The target is a Bacillota protein containing an RNA polymerase sigma-70 region 4 domain. The site considered here spans several helices and adjoining loops, with a mixture of nonpolar and charged side chains.

Target sequence: MKNILYDGYLGPRLPREVQLKRVQRVMQEELTPLQRETLIAFYFQEQTLTQIAADRGVNKSTVCRTLKRAEAKLRRYLKY

Starting binder, a nanobody of 125 residues: QVQLQESGGGLVQPGGSLRLSCAASGFKLMGYSMSWVRQAPGEGREWVSYIDGLRDEKYYADSVKGRFTIARDNVKNTLYLLMDSLKSDDTAVYYCARSLFNLGPYLGYAGLAVWGQGTQVTVSS

This is the structural model for those sequences.
């Protein structure tokens, strides 16, 4: 059975476990506390953008911007 | 309960068109990166398309570029794959999947965490 990766794949071809450890390291070492907390709330606690915004007293676009900045850092560090 | 349910598959002639739907329940699509993946009989899974959760950037496998379009409707909480100019090689079961983080292009196939049940697309004359 053939597994095909994304044609537009931009990261190194590493085992899943290795890539996930790299994500964990970047989250701990390179993100601001706000960025880290926002990723945790959204991806690990599965809160909606609306819930996160309401809990923080900000609008949803502010939460979205924080996520985008955190993800840009992750993408940059995971590229190589 | 987080779930994805595909629909819209069927039998179509070469050159025809189909629209696949992927209804999400138990979570909001907004913010999550999503993919379409297909599996032809006797073949491994082939990544087809990806949409970034926050930037709406779209990516396509070379085999489908110019023919397929991925789209999302956050109000209906539904992901779509619009397939035009279908070929016999497009015959497969099509799955939607939610990526782990918005890192799909950087985690590859291994970054897909939540999968639907699949919908059959058959292209034959």

Residues are numbered sequentially along each chain, not by an antibody convention. All structures and changes in binding are computed predictions, and none has been confirmed by measurement. Each mutant is built on and compared with the best design so far, called the template.

## Mutant 1: N102R and Y106W

This CDR3 variant's engagement with the target is predicted to fade. Both mutations enlarge a side chain, and N102R adds positive charge. Neither the mutant nor the starting binder can be placed reliably on the target, so contacts cannot explain the result. Neither mutation is kept.

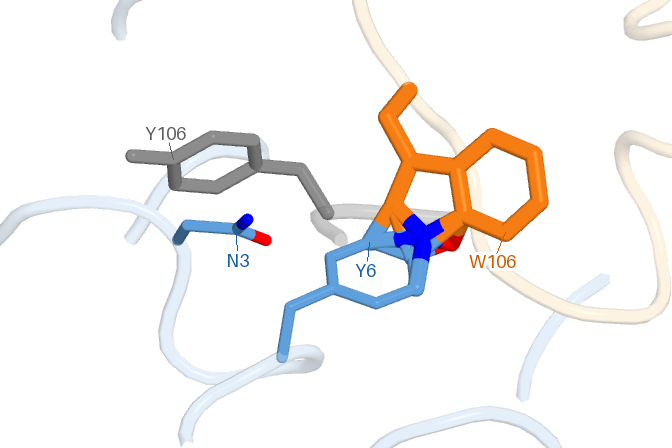
Y106W near target N3 and Y6, with the old binder overlaid on the new pose, the old side chain in gray, the new one in orange and target residues in blue. Each close-up shows one of several predicted models, with close polar atoms joined by dashes; the discussion ignores those that don't recur across predictions.

## Mutant 2: G104P

G104P, in CDR3, is predicted to be a setback. Proline restricts a backbone that glycine leaves flexible, but the binder's position remains uncertain and no particular contact can be blamed. The starting binder stays the template.

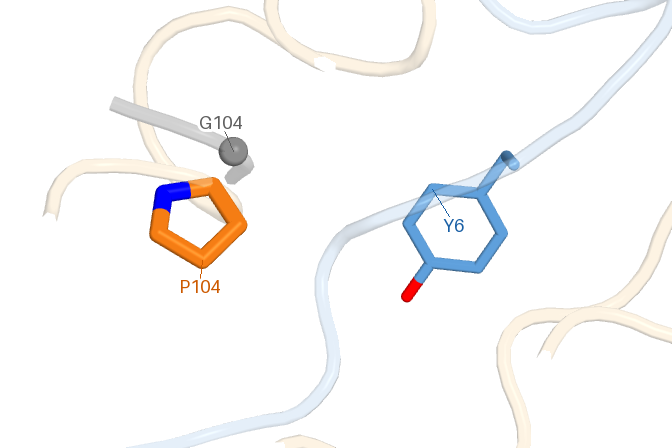
G104P near target Y6.

## Mutant 3: D52M and A110W

The expectation is that D52M in CDR2 and A110W in CDR3 together weaken binding. One removes a negative charge and the other replaces a methyl group with a bulky aromatic side chain. There is again no dependable complex to interpret, and both are discarded.

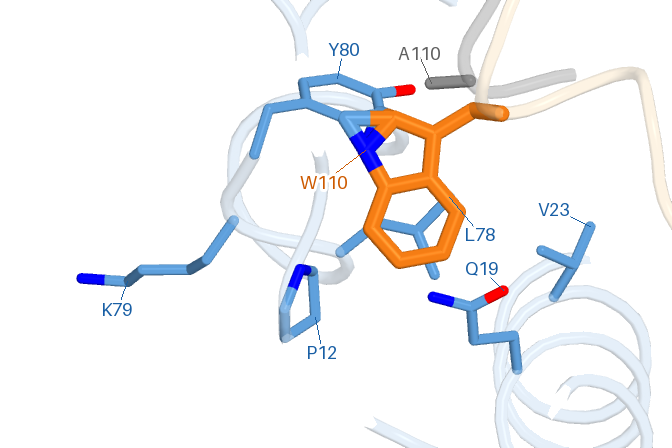
A110W among target P12, Q19, V23, L78, K79 and Y80, with the old binder overlaid on the new pose.

## Mutant 4: M30D and N102G

Introducing M30D into CDR1 and N102G into CDR3 greatly increases the binder's predicted affinity. The complex now takes on a well-defined arrangement. D30 forms a salt bridge with target K60, while the backbone of G102 hydrogen bonds to target Y43 and R75.

Aspartate offers the lysine a complementary charge that methionine lacks, and glycine may let the loop approach closely enough to use its backbone. Their separate contributions are unresolved. Both enter the template.

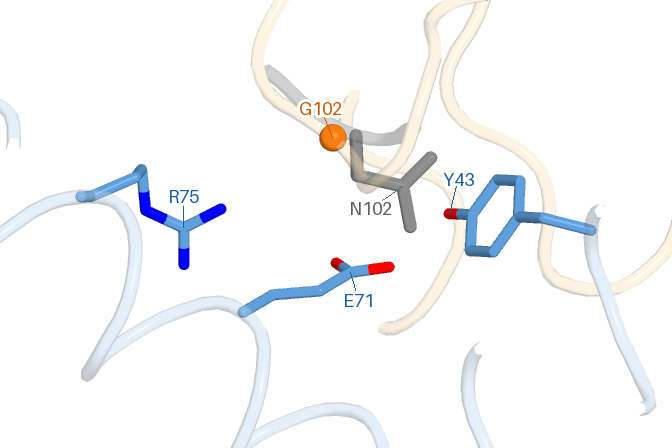
N102G beside target Y43, E71 and R75.

## Mutant 5: F101Y and P105V

The modelled engagement of this CDR3 variant falls sharply. In the template, F101 sits in a hydrophobic pocket lined by target V23, M27, L39, Y43, F44 and L74, and P105 rests against target L5 and shares a backbone hydrogen bond with it. The mutant has no reliable placement. Burying a tyrosine hydroxyl may be costly, and removing proline may loosen the loop. Neither is kept.

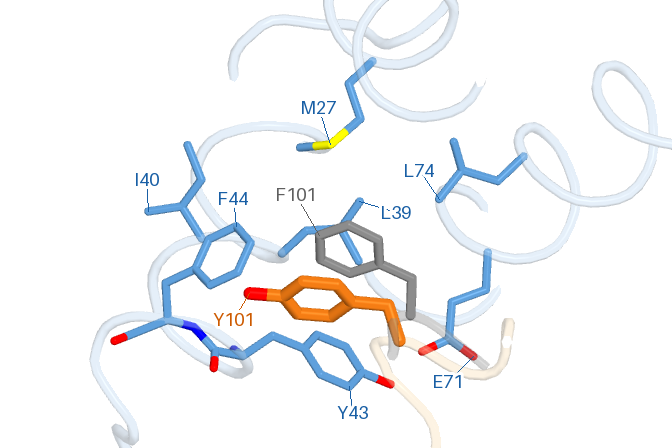
F101Y among target M27, L39, Y43, F44 and L74, with the mutant overlaid on the template's pose.

## Mutant 6: F101I and A110V

F101I with A110V, both in CDR3, is predicted to be a large setback. The binder again loses its defined position. Branched isoleucine may fill the F101 pocket poorly. A110 lies against target Q19 and hydrogen bonds through its backbone to target R16, an arrangement that valine could crowd. The template is unchanged.

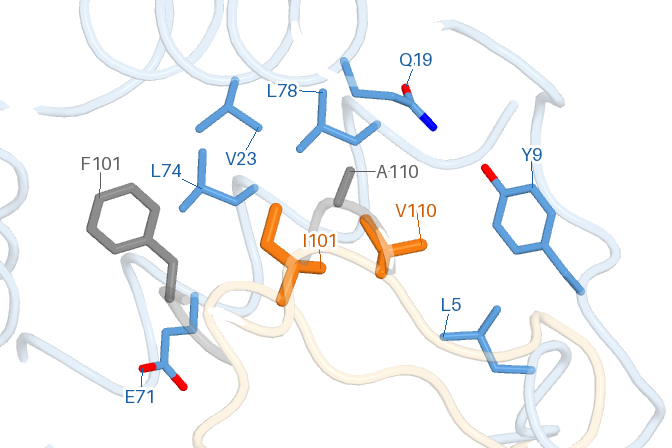
F101I and A110V near target Q19, V23, L74 and L78, with the mutant overlaid on the template's pose.

## Mutant 7: K28S and L54I

K28S in CDR1 and L54I in CDR2 are together expected to weaken binding. K28 lies against target T48, which the shorter serine only grazes. L54 contacts target C64, L67 and K68, whereas isoleucine misses L67. The reduced packing plausibly outweighs any relief from binder R55 no longer lying near target R75. Both mutations are dropped.

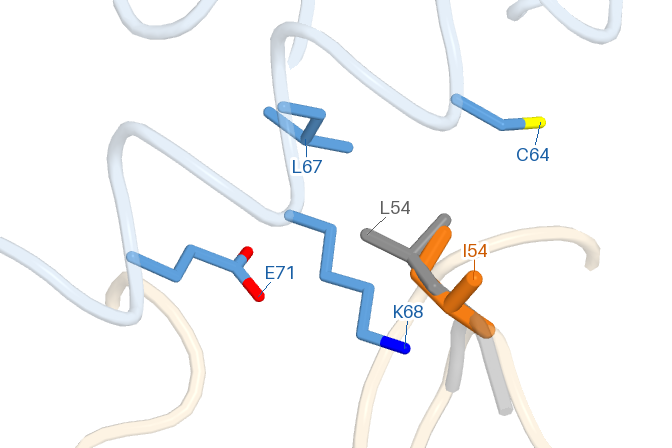
L54I beside target C64, L67, K68 and E71.

## Mutant 8: R55D and S99L

Introducing R55D into CDR2 and S99L into CDR3 increases predicted affinity. R55 holds a positive charge near target K68 and R75, and aspartate replaces that repulsion with a salt bridge to K68. Position 99 only brushes target Y43, as either serine or leucine.

The binder also shifts. Its L100, Y106 and G108 gain contacts with target Y43, L5 and Q19, respectively, while its W47, L103 and A110 lose contacts with target L5, L74 and R16. Charge reversal is the most evident explanation, although it is not tested alone. Both mutations are carried forward.

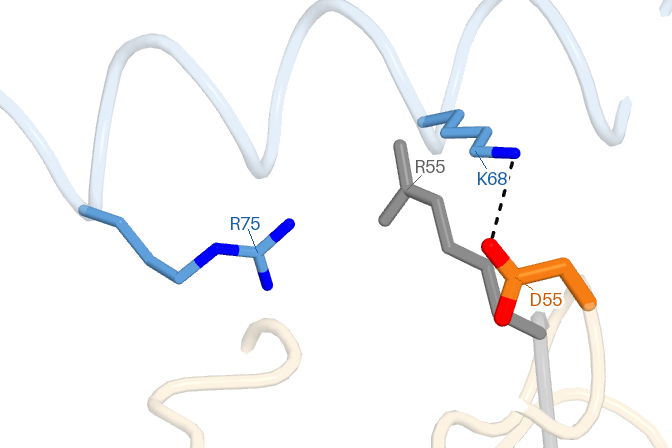
R55D beside target K68 and R75.

## Mutant 9: L100W and Y109V

This CDR3 variant's engagement is predicted to remain about steady. Tryptophan extends the reach of position 100 from target Y43 to L20 and F44 as well. Valine at 109 keeps target Q19 but gives up the tyrosine's packing against V23 and L78 and its hydrogen bond to the L78 backbone. The binder shifts, and gains and losses may cancel. The template is retained.

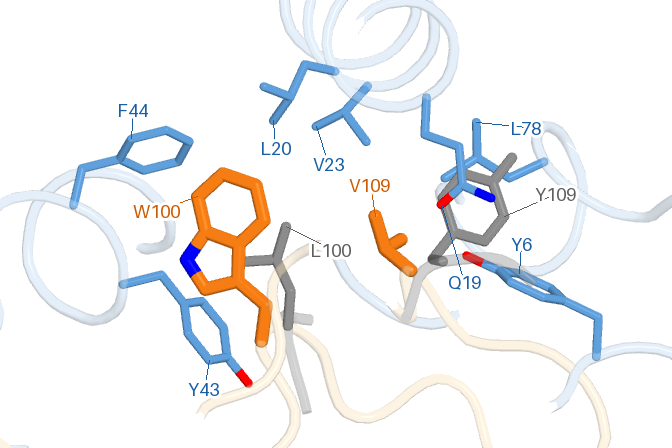
L100W and Y109V among target Q19, L20, V23, Y43, F44 and L78.

## Mutant 10: G31L and L107I

G31L in CDR1 with L107I in CDR3 is computed to be a major setback. Leucine at 31 packs against target F42, which glycine only skims, but neighbouring interactions disappear: binder K28 with target T48, the D30 salt bridge to target K60, and the Y32 hydrogen bond to the target F42 backbone. Added bulk may displace CDR1. Position 107 trades a glancing contact with target G8 for similarly light ones with R75 and L78. Neither mutation is kept.

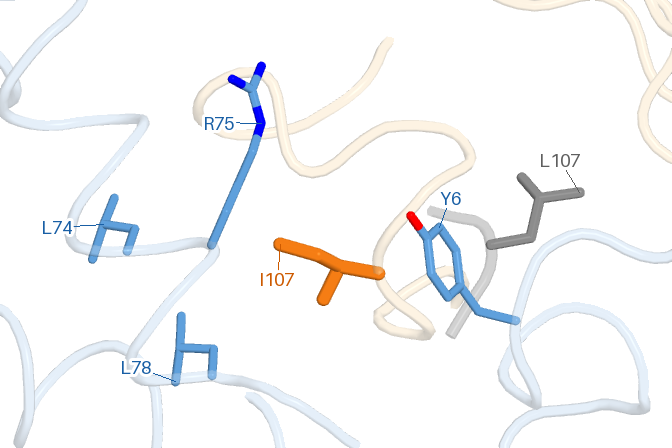
L107I near target Y6, L74, R75 and L78, with the old binder overlaid on the new pose.

## Mutant 11: L99E and Y106E

These CDR3 mutations are expected to leave binding essentially unchanged. E106 exchanges packing against target L5 for a salt bridge to target K79, and position 99 loses its marginal contact with target Y43. As the binder shifts, its L103 gains target L74, but its F101 loses target M27 and L39. The new interactions seem only to offset those lost, and the template stands.

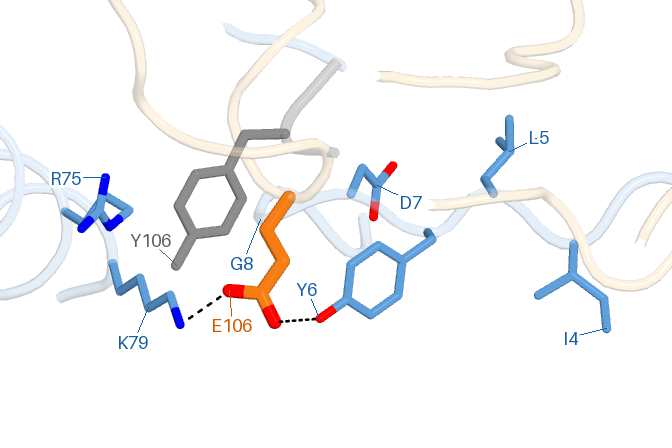
Y106E near target L5, Y6, D7, R75 and K79.

## Mutant 12: G104P

Introducing G104P into CDR3 of the current template increases predicted affinity. Glycine makes no persistent contact, whereas the proline ring rests on target R75. Binder Y50 gains a hydrogen bond to the same arginine, and framework V37 and R45 meet target L10, although binder G108 loses its bond to target Q19.

The same mutation is unfavorable in mutant 2, so its value depends on the surrounding sequence. Proline may help only once other residues hold the loop against R75. It joins the template.

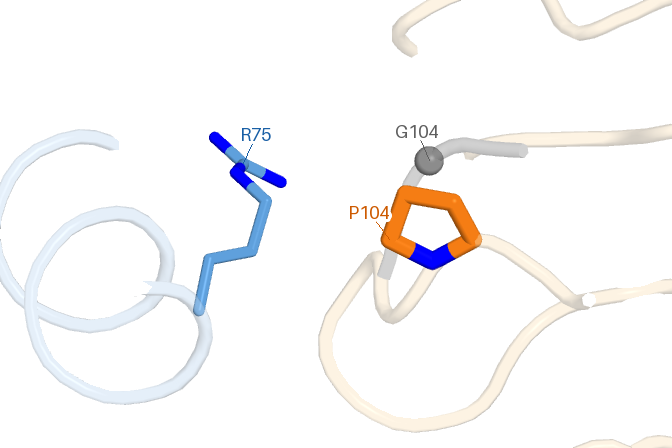
G104P beside target R75.

## Mutant 13: Y32L and L54Y

With Y32L in CDR1 and L54Y in CDR2, predicted engagement fades markedly. L32 still contacts target F42 and Y43 but cannot make the tyrosine's hydrogen bond to the F42 backbone. Y54 keeps target K68 and loses C64 and L67. The salt bridge from binder D55 to target K68 and the bond from binder Y50 to target R75 also vanish, suggesting that the larger ring disturbs CDR2. Both mutations are rejected.

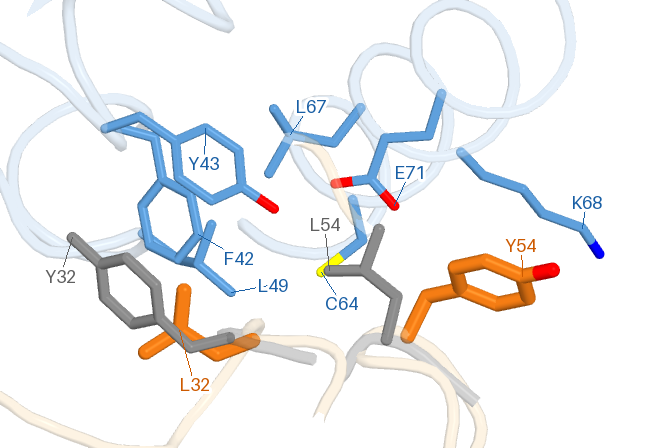
Y32L and L54Y with target F42, Y43, C64, L67 and K68.

## Mutant 14: P105H and G108I

This CDR3 pair is predicted to be a severe setback. G108 makes a backbone-to-backbone hydrogen bond with target L10, which isoleucine replaces with faint contacts to target G11 and K79. Histidine at 105 loses the proline's light touch on L10. The binder moves, separating its V37 from target L10 and its Y109 from target V23. The loop's shape may depend on the glycine, the proline or both, and the template keeps them.

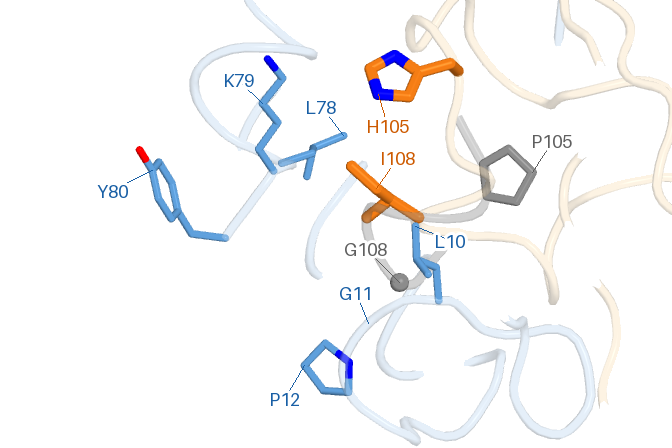
P105H and G108I near target L10, G11, P12, L78, K79 and Y80.

## Mutant 15: Y32F and Y106W

Y32F in CDR1 and Y106W in CDR3 are together expected to strengthen binding. F32 preserves packing against target F42 and Y43 without the hydrogen bond, so losing that bond is unlikely by itself to explain mutant 13. W106, like tyrosine, only grazes target Y9, L10 and G11.

These local contacts do not explain the gain. It may arise in the framework, where binder W47 now lies against target Y9 and L10 and hydrogen bonds to the Y9 backbone. Meanwhile, binder R45 leaves L10 and binder R98 loses a salt bridge to target E46. Both mutations are carried forward.

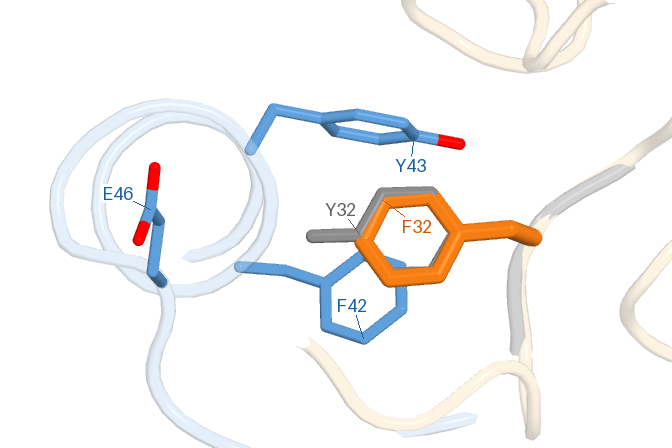
Y32F beside target F42, Y43 and E46.

## Mutant 16: F101L and Y109G

Introducing F101L and Y109G into CDR3 decreases predicted affinity. Leucine retains most of the phenylalanine's pocket contacts but does not reach target M27. Glycine forfeits the packing of Y109 against target Q19, V23, L78 and Y80, along with hydrogen bonds to R22, Y80 and the L78 backbone. Either loss could contribute, and neither mutation is kept.

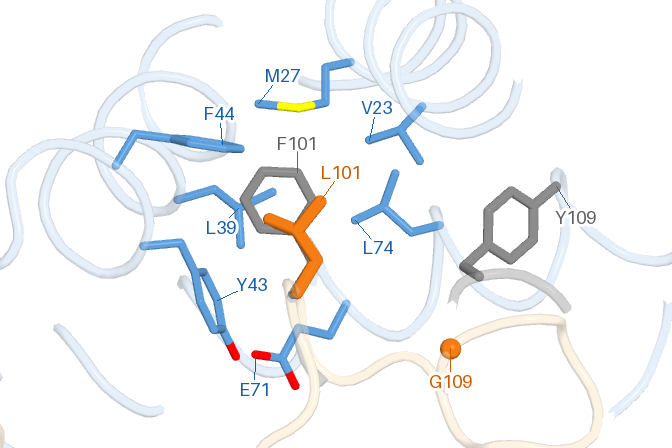
F101L and Y109G with target V23, M27, L39, Y43, F44 and L74.

## The resulting design

The best design is mutant 15, which carries M30D, Y32F, R55D, S99L, N102G, G104P and Y106W and is predicted to bind far better than the starting nanobody.

Final sequence: QVQLQESGGGLVQPGGSLRLSCAASGFKLDGFSMSWVRQAPGEGREWVSYIDGLDDEKYYADSVKGRFTIARDNVKNTLYLLMDSLKSDDTAVYYCARLLFGLPPWLGYAGLAVWGQGTQVTVSS

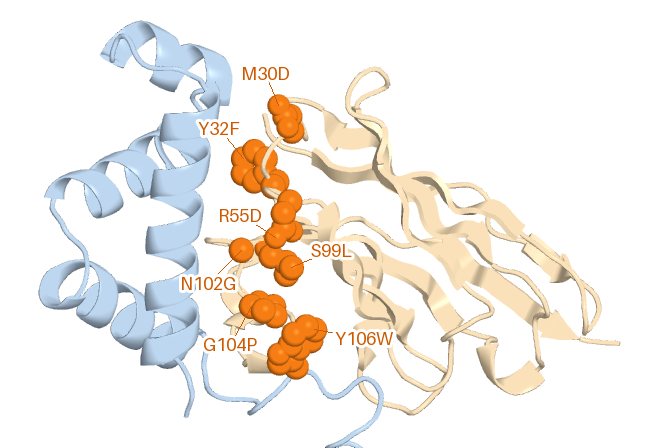
The whole final complex, with the target in pale blue, the binder in pale orange and side chains that differ from the start as orange spheres.

The predictions favor a largely hydrophobic CDR3 against the target's helices. Binder F101 fills the pocket between target V23, M27, L39, Y43, F44 and L74, supported by leucines at binder positions 100, 103 and 112, while Y109 supplies both packing and hydrogen bonds. Glycines at 102 and 108 offer their backbones to the target, and proline suits 104 once the loop is seated against target R75. Framework V37 and W47 hold the target loop around L10.

Around this core, the models favor aspartates at binder 30, 52 and 55, facing target K60, R75 and K68, respectively, with phenylalanine at 32 and leucine at 54. Although the evidence comes mostly from paired mutations, the predictions argue against positive charge at 55, bulky residues at 31, 102 or 108, replacement of F101 or L54, and removal of the Y109 side chain.